# Side-chain requirements for a nanobody against an FCD domain-containing protein

A surface that combines helices with exposed loops poses two chemical problems at once. A binder must complement the mixture of charged and nonpolar groups held on the helices, and it must settle against loop segments whose polar groups could as easily bond to water. The site examined here, on an FCD domain-containing protein from Alphaproteobacteria, was of this kind.

Target sequence: MTWRDDLDALQFVAKNHGNCLVHRRAFRALLQKPPLQRDCEAFFQEHREAFEAAASAKIDAKTIADGVNFHLNSRQIRASLEEMGAGSRSQFVE

Starting nanobody sequence: EVQLVESGGGLVQPGGSLRLSCAASGFILTIYSTSWVRQAPGKGLEWIGTISPLGTTEYNPSLKSLVTISRDNSKNTLYLQMNSLRAEDTATYYCAAELRHRRGGVLEVTSYWGQGTTVTVSS

This is the structural model for those sequences.
């Protein structure tokens, strides 16, 4: 993934081979604090699978063509995070 | 520098209540799942509960009716409310943040811990 200063957004490659963009304001809504670029990157790295699943779901729902760029909002990412958390638990052990 | 600092421990009477705080610095607390864990003298670690980035809480079933975890995102602070305290709740209480990531298909977990705050429940 890369940070796009010109767009104030995080960019990663999605399954349609296009770029998925997530604006800093989407991270702000998810984190409920104004985030630095490094906070956005850390959140993406911590929850990469949820971002990739949200991107894949949008590609399928909107029939986004191969190579076409698109963006995710905080609502789409939140839904993915909730879905992934429903089937698993974090246990603090060892 | 990443730090977690617990506070609010002390001496409390049986049946009393206490609220512990965990102030985080060097990172935004809501990025990670965060837990409270305690260790009674001479015992192993006992998990109390965990709050997710979205605010979903999960508790040790044996403690669920006695504890509440909350978070103040504007203060980057995690809380543990404890009620109806008994002598067996005497312990050092820690907050910990867990990082989970995959590398080459392997799930890796890294934990950051505070130094702990001591709670003593005694007459």
């Amino acid at each position: 993934m890369t940070w796009r200063d010109d767009l104030d957004a995080l960019q990663f490659v999605a399954k349609n081979h296009g770029n998925c963009l997530v604006h800093r304001r989407a991270f702000r809504a998810l984190l409920q604090k104004p985030p630095l670029q490094r906070d956005c990157e850390a959140f993406f790295q911590e929850h990469r699978e949820a971002f990739e699943a949200a991107a894949s779901a949008k590609i399928d729902a909107k029939t986004i063509a191969d190579g076409v760029n698109f963006h995710l909002n905080s609502r789409q990412i939140r839904a993915s995070l909730e879905e992934m958390g429903a089937g698993s638990r974090s246990q603090f052990v060892e | 520098e990443v730090q977690l600092v617990e506070s609010g421990g002390g001496l409390v009477q049986p049946g009393g209540s206490l609220r512990l705080s965990c102030a985080a610095s060097g990172f935004i607390l809501t990025i990670y799942s965060t837990s409270w864990v305690r260790q009674a003298p001479g015992k192993g670690l006992e998990w109390i509960g965990t709050i997710s980035p979205l605010g979903t809480t999960e508790y040790n079933p044996s403690l669920k009716s006695l504890v509440t975890i909350s978070r103040d995102n504007s203060k980057n602070t995690l809380y543990l409310q404890m009620n109806s305290l008994r002598a067996e709740d005497t312990a050092t209480y820690y907050c910990a943040a867990e990082l989970r990531h995959r590398r080459g298909g392997v799930l890796e977990v890294t934990s950051y811990w505070g130094q702990g705050t001591t709670v003593t429940v005694s007459s």

All structures and effects on binding were computed, and none was measured. Residues are numbered sequentially along each chain, not by an antibody scheme. Each variant carried one edit and was compared with the baseline, the best design up to that point.

## The nanobody face around target F92

The first variant carried S35I in CDR1, where the serine had packed against F92 in the target's C-terminal loop. As a result of the edit, predicted affinity decreased sharply. No reliable binding pose emerged, possibly because isoleucine needed more room than was available beside the aromatic ring.

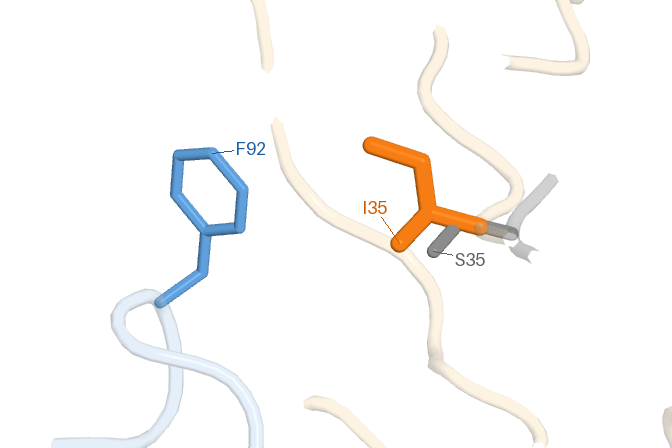
S35I beside target F92, with the old side chain in gray, the new one in orange and target residues in blue. Dashes in these pictures mark polar contacts in a single prediction; the description keeps to bonds found in a majority of the models.

S111D altered a CDR3 serine that only grazed target F92. Under this edit, computed affinity went down steeply. The complex could not be modelled with confidence, although a charge partly shielded from water near the ring would be a plausible cost.

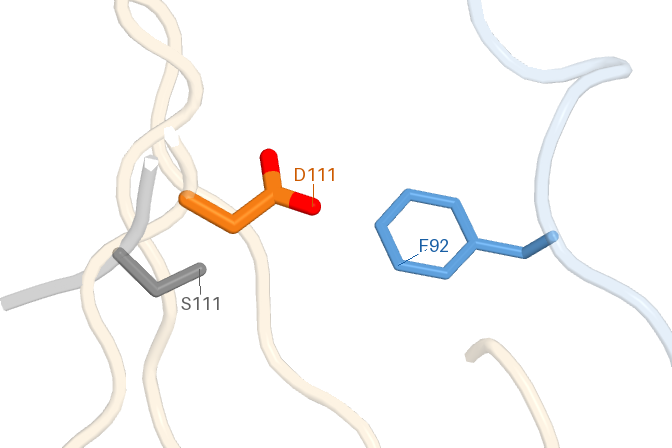
S111D near target F92.

E98W replaced a CDR3 glutamate that hydrogen-bonded to target S90 and lay against target F92. The modelled interaction with the target suffered. The new pose was uncertain, but an indole cannot accept hydrogen bonds as a carboxylate does, which may account for the loss.

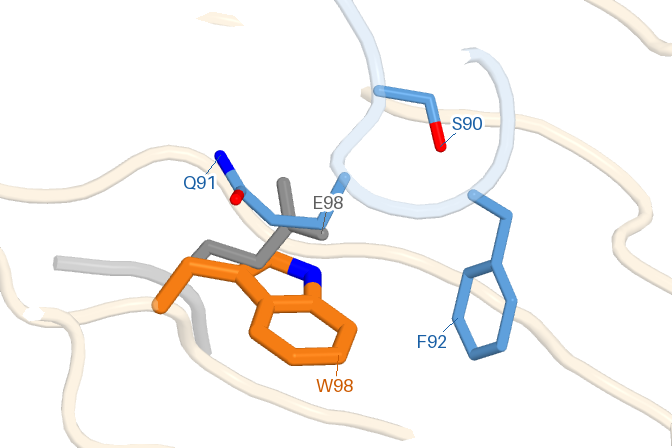
E98W with target S90, Q91 and F92.

## CDR1 and the base of CDR3

I31V shortened a CDR1 residue that packed against the target's helical A42, F43 and E46, while its backbone hydrogen-bonded to target H47. With this edit, predicted affinity decreased greatly. No dependable pose was obtained, suggesting that the full length of isoleucine was needed to seat the loop on the helix.

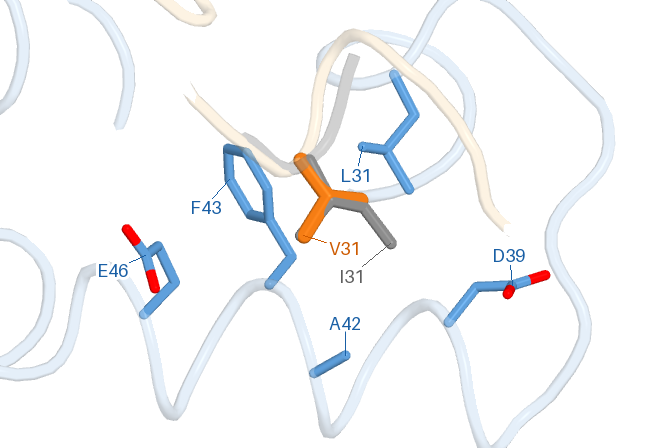
I31V among target L31, D39, A42, F43 and E46.

I28R placed a charge in CDR1 where isoleucine had rested against target L31, K33 and D39. Under I28R, expected affinity fell far below the baseline, and the binding geometry was unresolved. Arginine might in principle have paired with target D39, but the loss of nonpolar packing and the nearness of target K33 probably mattered more.

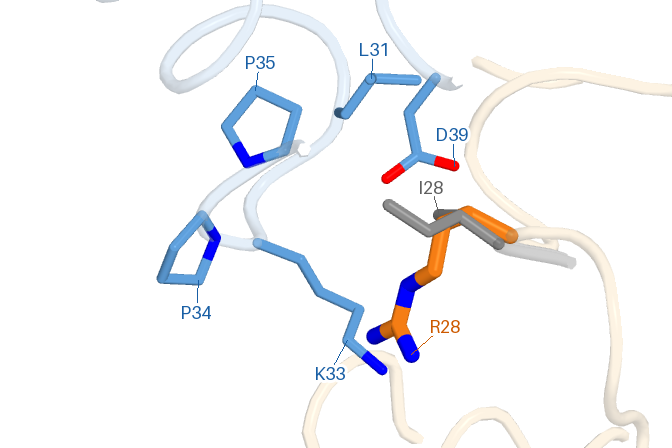
The I28R variant laid onto the baseline pose, with target L31, K33, P34, P35 and D39.

E98F put a phenyl ring in place of the glutamate that contacted target S90 and F92. The computed interaction suffered badly, leaving no trustworthy pose. As with tryptophan, the chance of aromatic stacking apparently did not make up for the lost hydrogen bond.

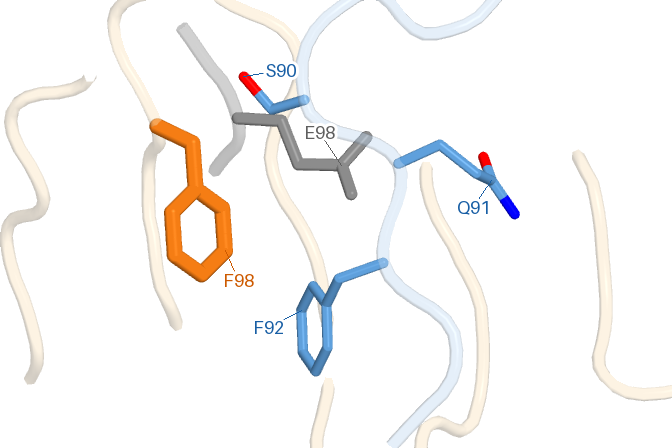
E98F with target S90, Q91 and F92.

I31D substituted an acid for the isoleucine lying against target A42, F43 and E46. As a result, predicted affinity dropped sharply, and the nanobody could not be placed reliably. Aspartate, like valine, offered less nonpolar surface, and it may also have been repelled by target D39 and E46.

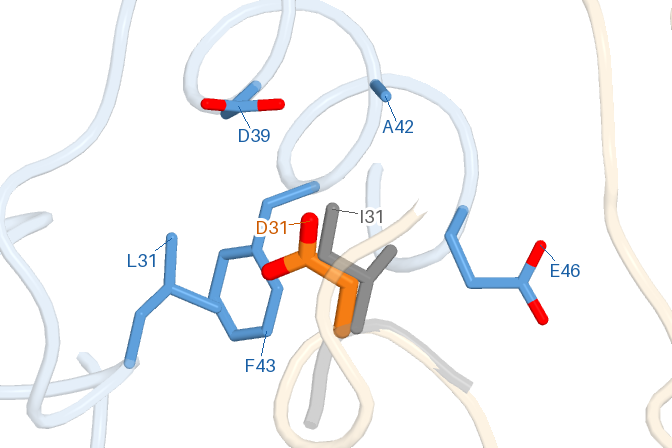
The I31D variant superposed on the baseline pose, with target L31, D39, A42, F43 and E46.

S35R introduced a long cationic side chain at the serine adjoining target F92. Under this edit, modelled affinity went down markedly. No clear pose remained, a result consistent with the crowding inferred for isoleucine.

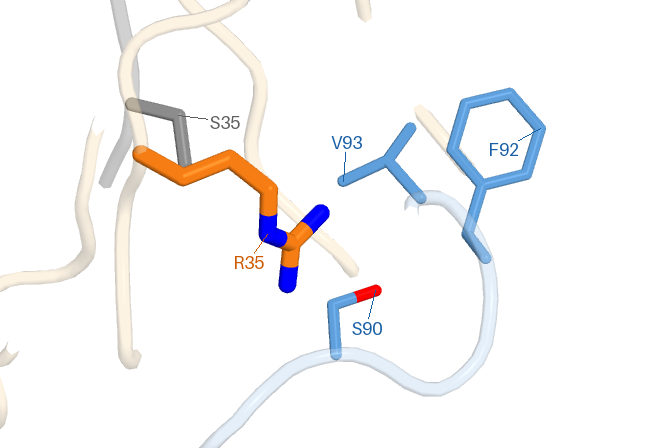
S35R with target S90, F92 and V93.

T30I changed a CDR1 threonine that both touched target L31 and hydrogen-bonded to its backbone. The predicted interaction suffered severely. New contacts could not be assigned, but isoleucine retains the branching of threonine while lacking its hydroxyl, so the lost hydrogen bond was a likely cause. The starting design remained the baseline.

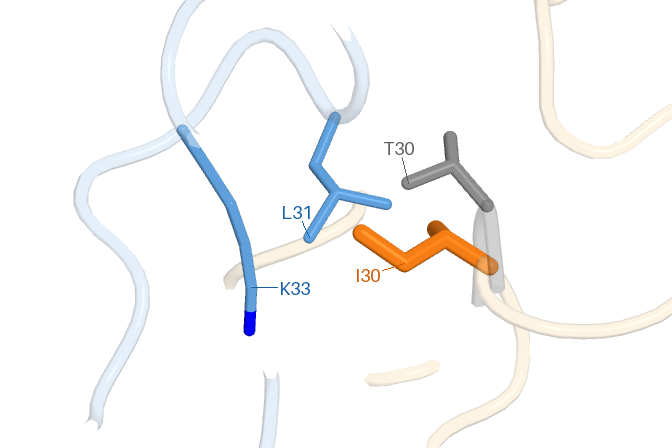
T30I beside target L31 and K33.

## Contacts with the acidic helix and the C-terminal loop

R100H replaced a CDR3 arginine that engaged target E46 only through a backbone hydrogen bond. As a result of the edit, predicted affinity increased greatly, and this variant became the baseline. Histidine kept the backbone bond while adding a side-chain hydrogen bond and packing against the same glutamate. Its compact ring probably presented a donor at a distance that the long, flexible arginine matched poorly.

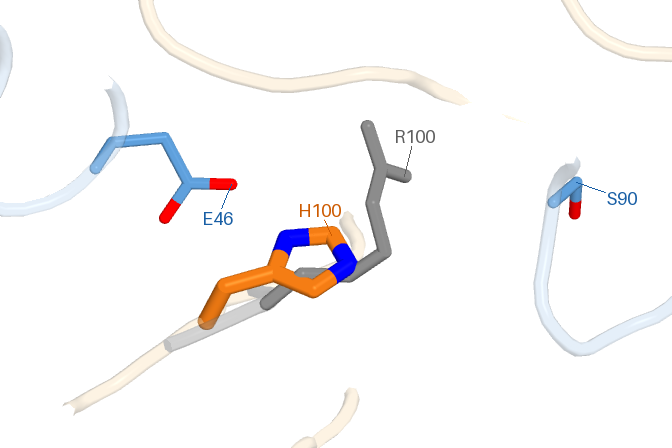
R100H with target E46 and S90.

E98D shortened the glutamate that, in the new baseline, packed along target S90, Q91 and F92 and hydrogen-bonded to S90 and the Q91 backbone. Under E98D, computed affinity went down steeply. Aspartate retained only the contact with target F92. Since the charge was unchanged, the position appeared to require a carboxylate with enough reach to bond to the loop.

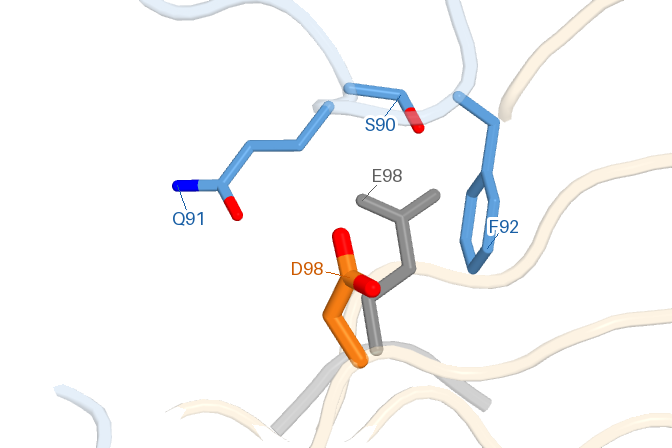
E98D with target S90, Q91 and F92.

E58Y altered a CDR2 glutamate that had formed a salt bridge with target R89 in the starting design but had no persistent partner in the baseline. The modelled interaction was essentially unaffected, and the edit was not kept. Tyrosine lay against target S88, a contact that seemed to add little.

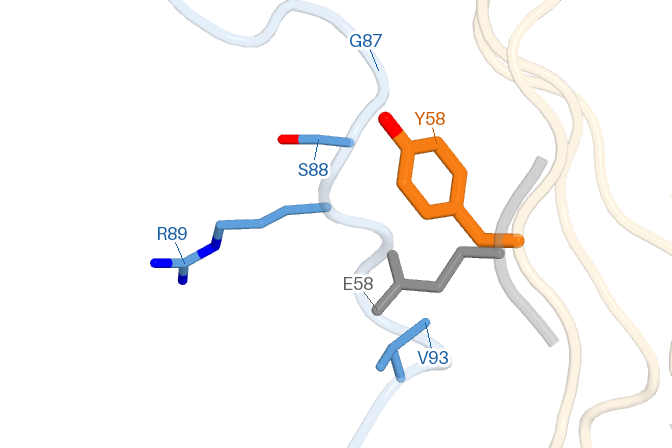
E58Y near target G87, S88, R89 and V93.

S35T added a methyl group to the serine beside target F92. With this edit, expected affinity decreased sharply. Threonine still touched the ring, so the contacts alone did not explain the loss. Taken with isoleucine and arginine, however, it suggested a space too tight for anything larger than serine.

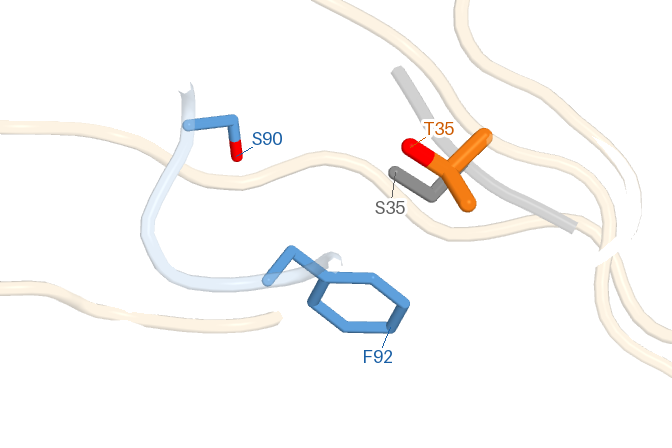
S35T with target S90 and F92.

R102L replaced the CDR3 arginine that formed a salt bridge with target E49. Under R102L, predicted affinity fell a long way. Leucine made no lasting contact with the target, implying that the charge pair had helped to hold CDR3 against this helix.

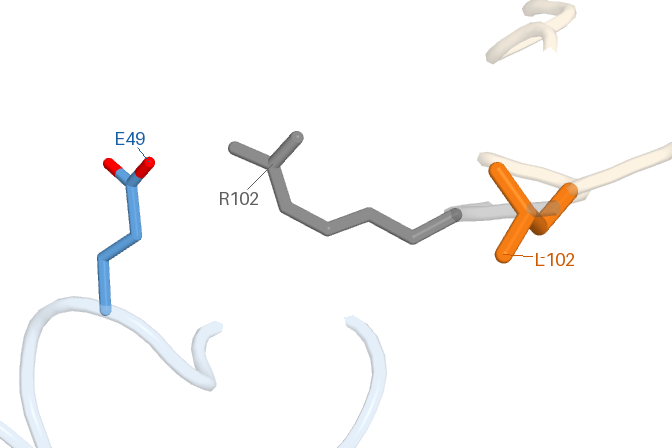
R102L near target E49.

L99T exchanged a CDR3 leucine at the fringe of target E46 for a smaller, polar residue. The computed interaction benefited, and the edit joined R100H in the baseline. Threonine made equally marginal contact, leaving the gain unexplained, although an effect on the conformation of CDR3 was possible.

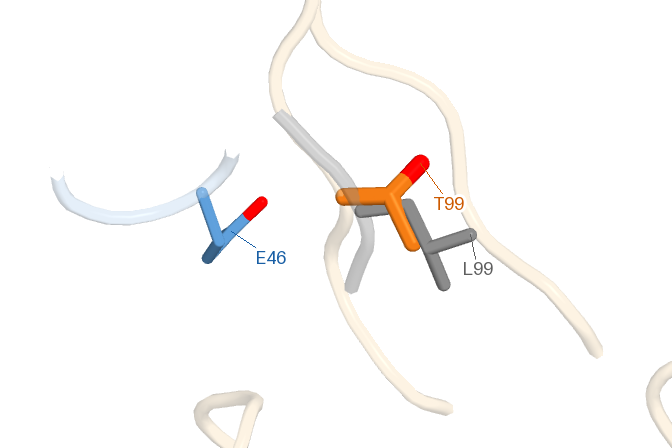
L99T near target E46.

## CDR2 and the returning strand of CDR3

P53N replaced a CDR2 proline that only brushed target H47. Following the edit, predicted affinity held, and proline was retained. Asparagine packed against target H47, but nanobody L54 lost its contact with target R78, and the two changes may have cancelled.

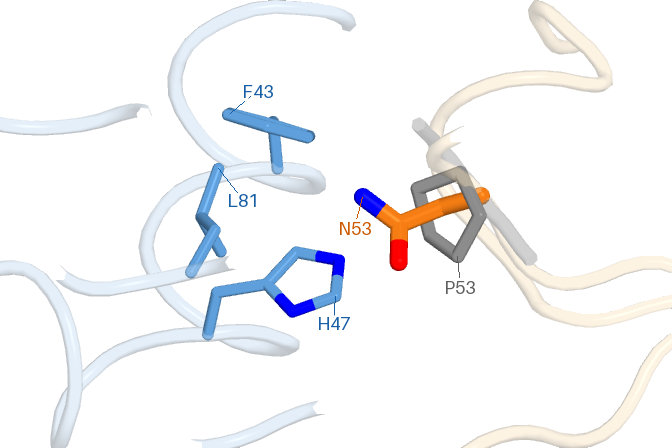
P53N with target F43, H47 and L81.

L54W enlarged the CDR2 leucine resting on the target's helical R78, L81 and E82. Under this edit, modelled affinity went down sharply. Tryptophan kept those neighbours and even added a hydrogen bond to target E82, so the contacts did not account for the result. Its bulk may have disturbed the fit of the surrounding interface.

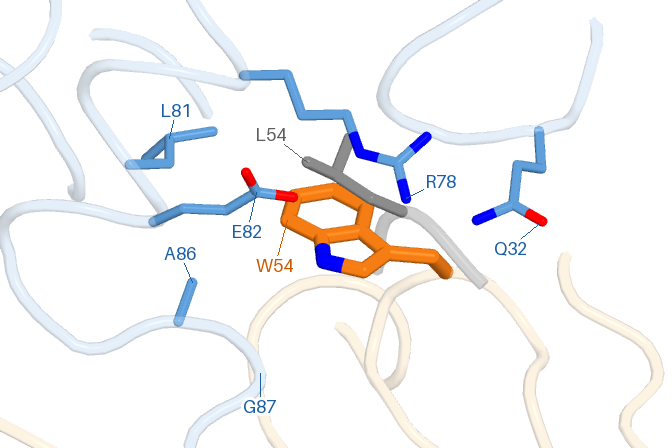
L54W among target Q32, R78, L81, E82, A86 and G87.

V109P changed a CDR3 valine that packed against target Q91. The predicted interaction benefited, and the edit was carried forward. Proline preserved that contact, while the backbone of nanobody T99 gained a hydrogen bond to the same glutamine. Target S90 acquired packing from nanobody W47 and a hydrogen bond from nanobody T50, although nanobody I31 no longer packed against target E46. By restricting the backbone, proline may have favored a CDR3 shape that fitted the target loop more closely.

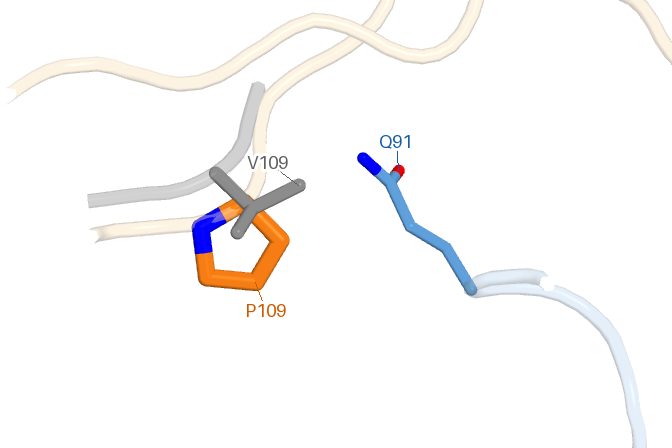
V109P beside target Q91.

## The interface as a whole

The best design combined L99T, R100H and V109P. Its predicted binding was far better than that of the starting design, and its interface was modelled with confidence.

Final nanobody sequence: EVQLVESGGGLVQPGGSLRLSCAASGFILTIYSTSWVRQAPGKGLEWIGTISPLGTTEYNPSLKSLVTISRDNSKNTLYLQMNSLRAEDTATYYCAAETHHRRGGVLEPTSYWGQGTTVTVSS

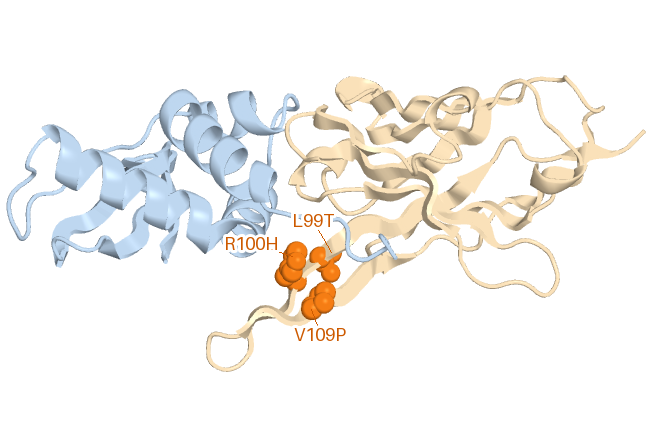
The final complex, with the target in pale blue, the nanobody in pale orange and the side chains that differ from the start as orange spheres.

The predictions favored a binder that surrounded target F92 with a small serine at position 35 and with V37, W47, A96 and W113, although these nonpolar residues were never varied. Along the same target loop, they favored a full-length glutamate at binder position 98 to bond with target S90 and Q91, supported by threonine at 99 and proline at 109.

Elsewhere on the binder, the preferred residues were isoleucine at 28 and 31 and leucine at 54 for aliphatic packing, threonine at 30 for the backbone of target L31, histidine at 100 for target E46, and arginine at 102 for target E49. Binder positions 53 and 58 each tolerated the one substitution examined. The predictions disfavored added bulk at 35 or 54, arginine at 28, aspartate at 31 or 111, shorter side chains at 31 or 98, and hydrophobic replacements for the polar groups at 30, 98 and 102.